# Antibody Fv variants against hydroxymethylglutaryl-CoA reductase

The target is hydroxymethylglutaryl-CoA reductase from Chloroflexota, possibly a single domain of it.

Target sequence: MKIPGFILKRLYVKSSLRRVPGGFQFQLRNSLGSGYAKRVLPLKIDAFTVLPGKTSFEVDGKSTNFEDVDESTPFTLGMNKTTTIRCEYNDLSSGLHTIEMSFEVAGLGILSFNFSDFIE

Starting Fv, numbered sequentially along each chain: VH: EVQLVQSGRGLVRPGGSLRLSCAASGFTFSDYLMSWVRQGPGMGLEWVSTIFDDGEDSYYVDSVKGRFTISRDNSKDTLFLHMTSLRAEDTAVYYCAKEEFVEFLTSVFDSWGQGTLVTVSS VL: DIVMTQSPSTLSASVGDRVTITCRASQSIGTALAWYQQKPGKAPKLLMYKASTLQTGVPSRFSGSGSGTEFTLTISSLQTDDFATYYCQKALFLPFTFGPGTKVEIK

The predicted pose of the binder on its target:
């Protein structure tokens, strides 16, 4: 079953894409109900795949690498929680970029969405 | 107590326009998605439209796209449905409904207005 | 689009009967299924969500089961207040789709 990606785009916090030391980050805020993902797939940036060990998420001060996500250490989708995604990827030029995020949610399968935003 | 009080009935000719309203009380209106659900004479329920809590995103059943506009005024706790280019098949009782997420991407209509009869006929 | 169907369309029963209503989804919706009760001239009322969780204030004679594509609503001992039309809903976000309804009538 496939959830329309336009609904999932509401997870992205508009204008949160920005440079940080060592790469870039963006934020998600979940207003679509509580859940969790047992797997997070590698980010794609303008069709390039970023290694899972180079991407992490932070919620409530705790950071977890994408590669470490499993049933016992899930990517949590807490209602109204802000999650910061950090990516160690230095080749991001100024201008418009498209990021695709995919994750496996228990009971729903793999869900994917993309968003585009400016950096710098 | 959650209450959703809707505007009175409407009678409109085909091609005409009508604006429905729904006044909310008993909950923090700006925290919730809101919807319209309609029921034709002797028919089942049909979801019509949903608007997000901040009013920035709205979604519609295909049959009303381009003709109906959902909106909200969070300062007055009021939901609206502006209907244009009305057709006979739009004849229905229109319910406003409060959405509640019960799980990720899963929501229900946990409170309903009393309904507004809209009749579209020559 | 996911199509929701219900059976039977109409059910005649007596007070005290055990009543079972079936809802089917054309594709798996997990447990994202809600049930509503509607009496003539009234707005629908949420009975149940996540296939089997009772809404607050709903009598315990109502129960639900199922996952994936097939779901049931059961009334263990029908009361006079239970004669109504019952709708299932695909509660998985957008588009929301209702079943066509099952009318429970006095035998």
């Amino acid at each position: 079953m496939k959830i329309p990606g336009f609904i999932l785009k509401r997870l992205y916090v508009k204008s949160s894409l920005r440079r940080v030391p060592g790469g870039f980050q963006f934020q998600l805020r979940n207003s679509l109900g509580s859940g969790y993902a047992k797997r997070v797939l590698p980010l794609k940036i303008d069709a390039f795949t970023v290694l899972p060990g180079k991407t992490s998420f932070e919620v409530d001060g705790k950071s977890t690498n994408f590669e470490d996500v499993d049933e016992s250490t899930p990517f949590t989708l807490g209602m109204n929680k802000t999650t910061t995604i950090r990516c160690e990827y230095n080749d991001l030029s100024s201008g418009l970029h498209t990021i695709e995020m995919s994750f496996e949610v228990a009971g729903l399968g793999i869900l994917s969405f993309n968003f585009s935003d400016f950096i710098e | 107590e959650v209450q959703l009080v809707q505007s009175g009935r409407g009678l409109v000719r085909p091609g005409g326009s009508l604006r429905l309203s729904c006044a909310a009380s008993g909950f923090t209106f700006s925290d919730y998605l809101m919807s319209w659900v309609r029921q034709g004479p002797g028919m089942g329920l049909e979801w019509v439209s949903t608007i997000f809590d901040d009013g920035e995103d709205s979604y519609y059943v295909d049959s009303v796209k381009g003709r109906f506009t959902i909106s909200r005024d969070n300062s007055k706790d009021t939901l609206f449905l502006h209907m244009t280019s009305l057709r006979a098949e739009d004849t229905a009782v229109y319910y406003c409904a409060k959405e509640e997420f019960v799980e990720f991407l899963t929501s229900v209509f946990d409170s309903w207005g009393q309904g507004t009869l809209v009749t579209v006929s020559s | 689009d996911i199509v929701m169907t219900q059976s039977p369309s109409t059910l005649s029963a007596s007070v005290g009967d055990r009543v079972t209503i079936t809802c089917r989804a054309s594709q798996s919706i997990g447990t994202a299924l809600a049930w509503y009760q509607q009496k003539p001239g009234k707005a629908p009322k949420l009975l149940m969500y996540k296939a089997s969780t009772l809404q607050t204030g709903v009598p315990s004679r109502f129960s639900g089961s199922g996952s994936g594509t097939e779901f049931t609503l059961t009334i263990s001992s029908l009361q006079t207040d239970d004669f109504a039309t019952y709708y299932c809903q695909k509660a998985l976000f957008l588009p929301f789709t209702f079943g066509p309804g099952t009318k429970v009538e006095i035998k």

All structures and binding effects described here come from computation, not from experiment.

## The heavy-chain loops

The first variant combines heavy F52Q, D54W and L105F, and its predicted binding is far weaker. In the parent sequence, heavy F52 rests against target R10 and L32, and heavy D54 forms a salt bridge with R10. Heavy L105 lies against target I3, L8 and L32, with a backbone hydrogen bond to L32. The variant cannot be placed reliably on the target, so its contacts are unknown. Losing a charge pair while adding bulk could be costly, but no single replacement can be blamed. The parent sequence is kept.

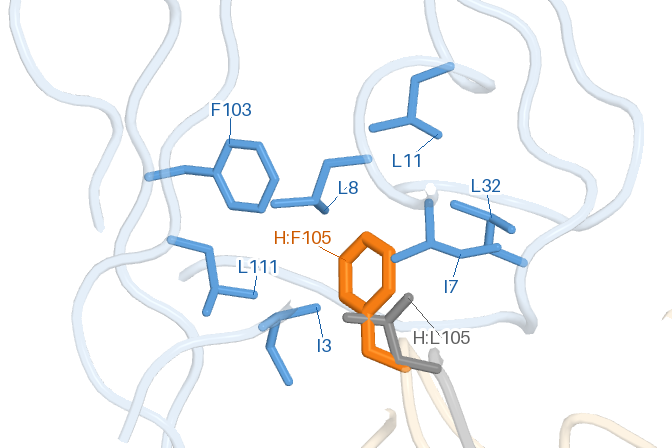
Heavy L105F near target I3, I7, L8 and L32, with the old side chain gray, the new one orange and target residues blue. These views use one predicted model apiece and draw its polar contacts as dashes; the text counts only contacts that most of the models share.

Heavy E103D makes essentially no difference to predicted binding. Both glutamate and the shorter aspartate only graze target L32, G33 and S34, so this CDR-H3 side chain seems to contribute little. The neighbouring heavy F104 loses its contact with target G33 at no evident cost. E103 stays.

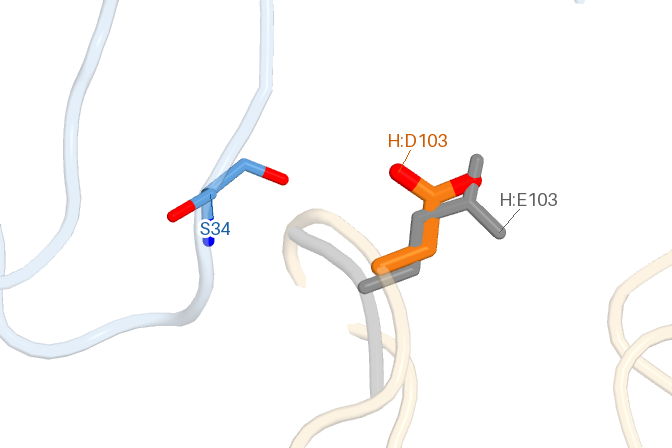
Heavy E103D beside target S34.

Heavy Y59R is predicted to be harmless, though no improvement. The CDR-H2 tyrosine lies against target F6, and arginine does the same, presumably using its long carbon chain and flat guanidinium group in place of the ring. Heavy F52 loses contact with target L32. The replacement is not carried forward.

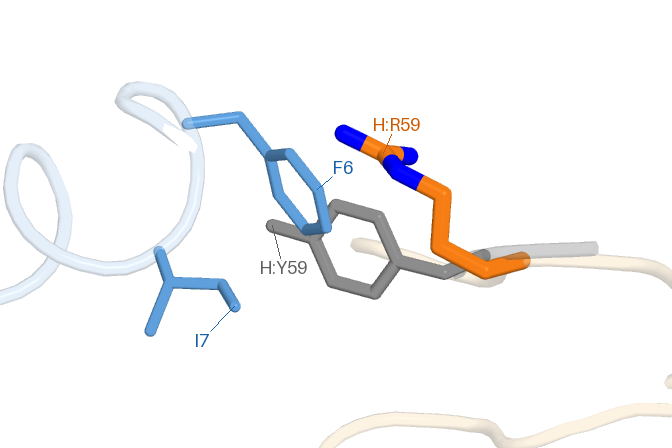
Heavy Y59R with target F6 and I7.

With heavy E103Q, the prediction stays about level with the parent sequence. Glutamine keeps the length of glutamate without its charge and brushes the same target residues, L32, G33 and S34. The negative charge therefore appears dispensable, but removing it gains nothing, and the parent is unchanged.

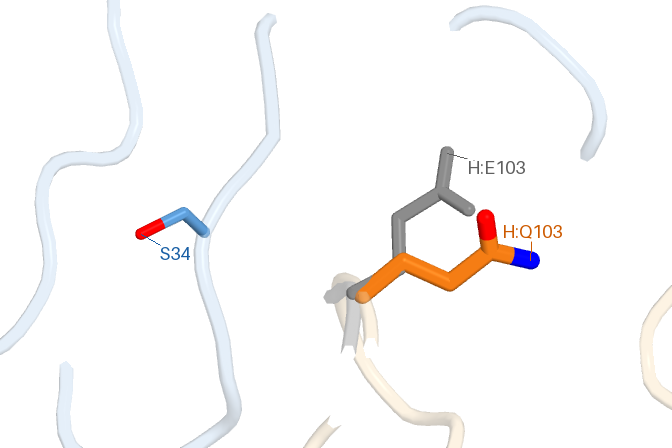
Heavy E103Q beside target S34.

Heavy D57K is disfavored by the calculation. The aspartate in CDR-H2 sits against target R10 and forms a salt bridge with it, whereas lysine makes only glancing contact. Reversing the charge removes an attraction and brings two positive groups near each other, which probably accounts for the loss. D57 is retained.

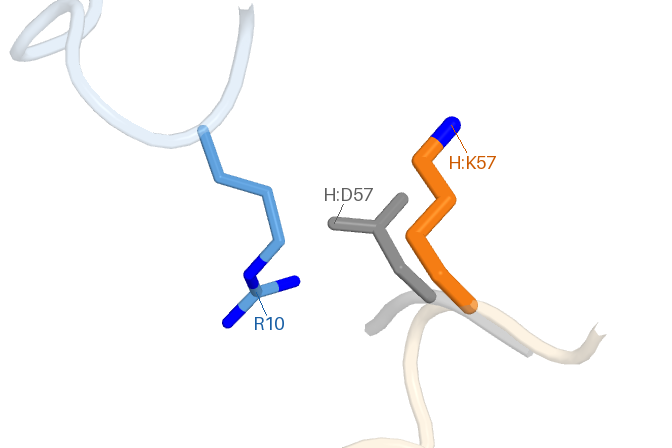
Heavy D57K beside target R10.

## Around target R10, L32 and G107

The variant carrying heavy D53H, heavy T106V and light G30S comes out ahead in the prediction. Heavy D53 forms a salt bridge with target R10, while histidine only skims R10 and S31. Heavy position 106 has no persistent target contact as either threonine or valine. In CDR-L1, light G30 likewise has none, but serine reaches target G107.

The new light-chain contact may help, and heavy D54 and D57 may be enough to balance the charge of R10. Because the replacements arrive together, none can be credited alone. All three enter the parent sequence.

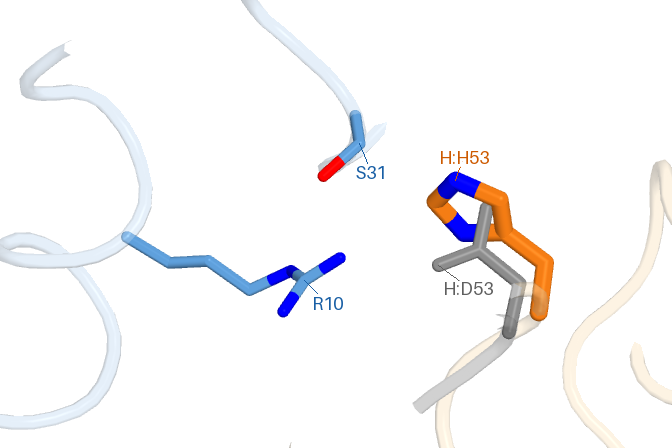
Heavy D53H with target R10 and S31.

Heavy L105A gives weaker predicted binding. In the current parent sequence, this leucine contacts a nonpolar cluster of target I3, L8, L32 and L108. Alanine keeps the backbone hydrogen bond to L32, but of the nonpolar contacts it keeps only I3, and it probably leaves the space underfilled.

New contacts elsewhere do not make up the difference: heavy Y59 meets target I7, heavy F104 meets target L11, and light S30 hydrogen-bonds to the backbone of target G107. The leucine stays.

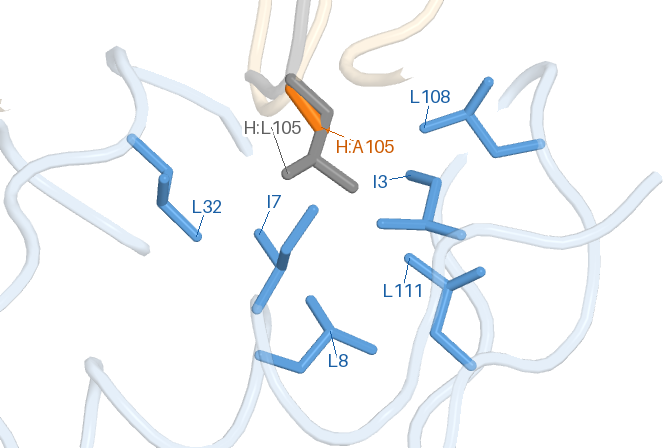
Heavy L105A among target I3, I7, L8, L32, L108 and L111.

Heavy D54N is predicted to be harmful. Asparagine is nearly the same size and shape as aspartate but is neutral, and the salt bridge to target R10 gives way to no lasting contact at all. This suggests that the charge is what matters at this position. A new contact between heavy F104 and target L11 does not compensate, and D54 is kept.

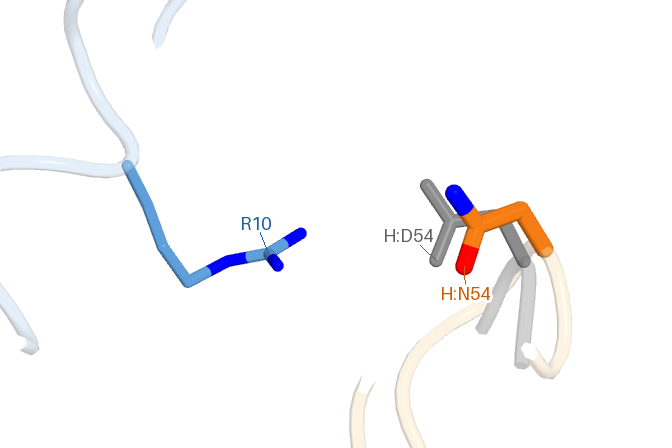
Heavy D54N beside target R10.

## The target's N-terminal segment

Light L94G is favored by the calculation. In the parent sequence, this CDR-L3 leucine now has only marginal contact with target P4 and I7, and glycine keeps just a slight touch on P4. Meanwhile light L92 gains contact with target L108. Removing a little-used side chain and freeing the backbone may let the loop settle more closely against the target. G94 joins the parent sequence.

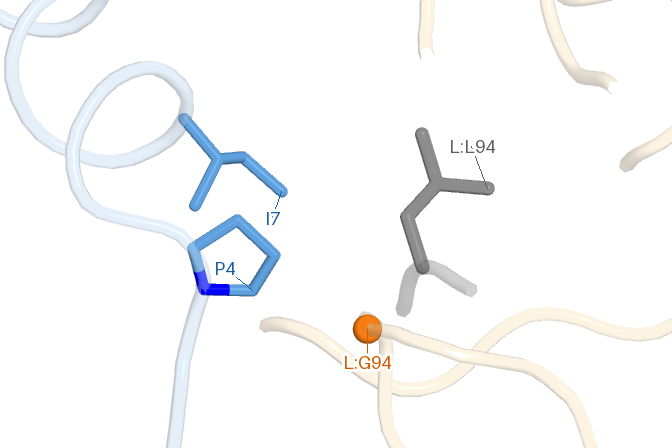
Light L94G with target P4 and I7.

Heavy D54L leaves the antibody less likely to bind, by the model. Leucine cannot pair with the charge of target R10 and finds no stable contact of its own. Heavy E56 forms a salt bridge with R10 instead, yet the variant still falls behind. Together with D54N, this implies that the placement of the acid matters, and that one nearby is not an equal substitute. The parent keeps D54.

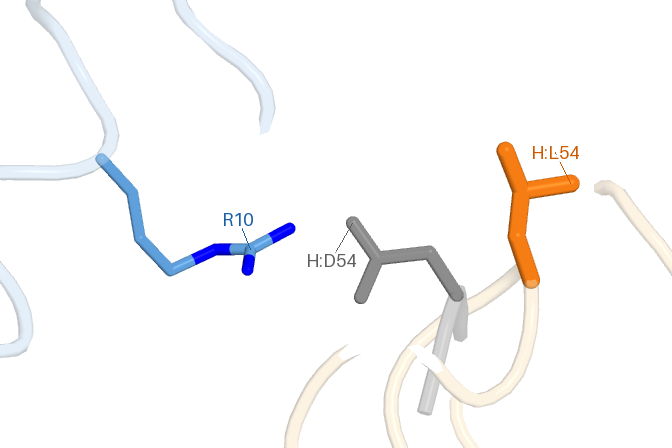
Heavy D54L beside target R10.

Heavy Y59N, heavy L105F and light Q27N together come out far behind in the prediction. Heavy Y59 lies against target P4 and F6, while the smaller asparagine scarcely reaches F6. Heavy F105 keeps the leucine's contacts with target I3, L8 and L32 and its backbone hydrogen bond, and adds I7. Light position 27 loses a faint contact with target M1, and light L92 loses target I3.

Reduced cover over target F6 and crowding by the new ring are both plausible causes. L105F appears in both variants so far with much weaker predicted binding, but never alone, so its share is unresolved. None of these replacements is adopted.

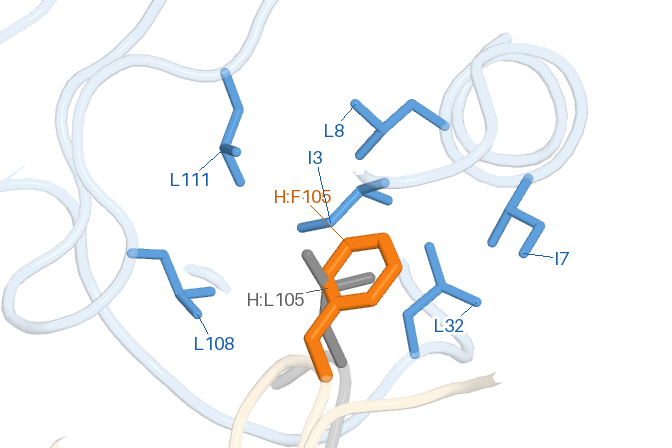
Heavy L105F among target I3, I7, L8, L32, L108 and L111.

## CDR-H3 and CDR-L3

Heavy E103S is neutral in the prediction. Serine, like glutamate, sits at the fringe of target L32, G33 and S34, and heavy L105 picks up a contact with target L108 without a clear benefit. With aspartate, glutamine and serine all tolerated, neither charge nor length seems important here. The parent sequence stands.

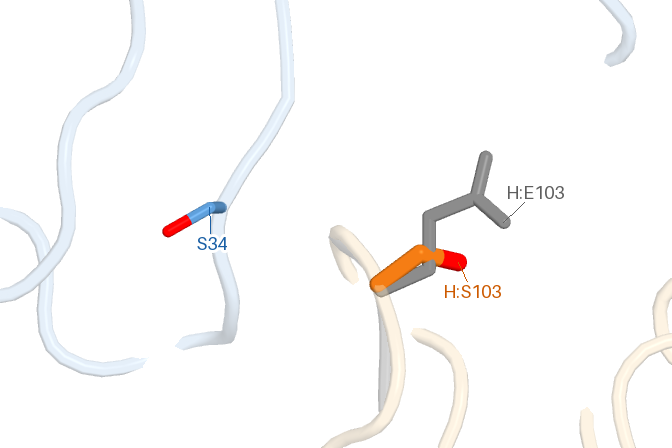
Heavy E103S beside target S34.

For heavy F104W, predicted binding is much weaker. The phenylalanine lies among target N30, L32, G33, L77, F103 and V105, and its backbone hydrogen-bonds to that of target S34. Tryptophan keeps that bond, forms a hydrogen bond to N30, and extends its packing to target S34, G35 and L111.

These added contacts do not explain the loss. One possibility is that the larger indole strains a pocket that a phenyl ring already fills, so a longer set of contacts need not mean a better fit. F104 is retained.

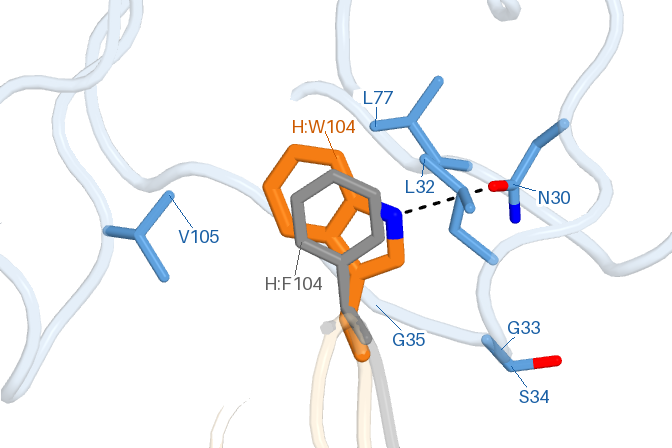
Heavy F104W among target N30, L32, G33, S34, G35, L77 and V105.

Light F93L is predicted to be helpful. Phenylalanine and leucine both rest on target I7, so the nonpolar contact survives, and the framework residue light I2 gains contact with target M1. The smaller, more flexible side chain may let the light chain sit better against the target's N-terminus, although the contacts give only a partial explanation. The replacement is carried forward.

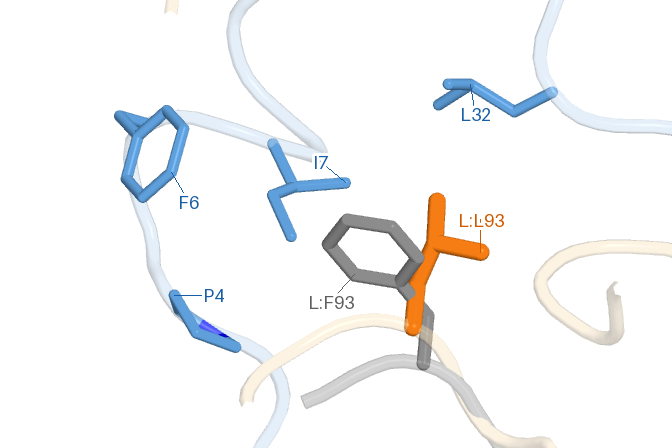
Light F93L with target P4, F6, I7 and L32.

## The resulting interface

The best design carries heavy D53H and T106V with light G30S, F93L and L94G. Its predicted binding is far stronger than that of the starting Fv, and its interface is modelled with confidence.

Final Fv: VH: EVQLVQSGRGLVRPGGSLRLSCAASGFTFSDYLMSWVRQGPGMGLEWVSTIFHDGEDSYYVDSVKGRFTISRDNSKDTLFLHMTSLRAEDTAVYYCAKEEFVEFLVSVFDSWGQGTLVTVSS VL: DIVMTQSPSTLSASVGDRVTITCRASQSISTALAWYQQKPGKAPKLLMYKASTLQTGVPSRFSGSGSGTEFTLTISSLQTDDFATYYCQKALLGPFTFGPGTKVEIK

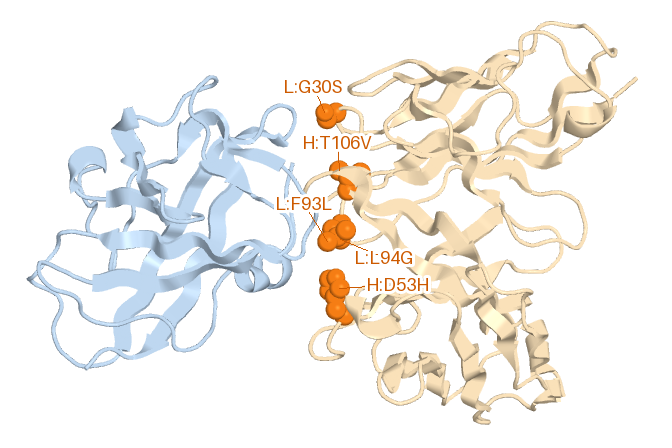
The whole final complex, with the target pale blue, the binder pale orange and the side chains that differ from the start as orange spheres.

The predictions favor a closely fitted nonpolar centre in CDR-H3. Heavy position 104 suits phenylalanine, against target L32, G33, L77, F103 and V105, and heavy position 105 suits leucine, against target I3, L8 and L32. These two residues also make backbone hydrogen bonds to target S34 and L32, respectively, while heavy F101 covers L32 and G33. Tryptophan at 104 and alanine at 105 are disfavored, and phenylalanine at 105 is suspect, though untested alone.

At the helical target residue R10, the calculation favors aspartates at heavy 54 and 57, with heavy F52 lying against R10 and I7. Neutral residues at 54 and a positive charge at 57 are best avoided. The acid at heavy 53 can be given up, at least alongside the replacements that accompany it. Heavy 59 appears to suit a side chain long enough to cover target F6, such as tyrosine or arginine, and heavy 103 accepts every polar residue tried.

On the light chain, the predictions favor leucine at 93 against target I7 and glycine at 94, each smaller than the starting residue. Light L92 and I2 supply nonpolar cover for target M1, with L92 also reaching L108, and the small light S30 meets target G107.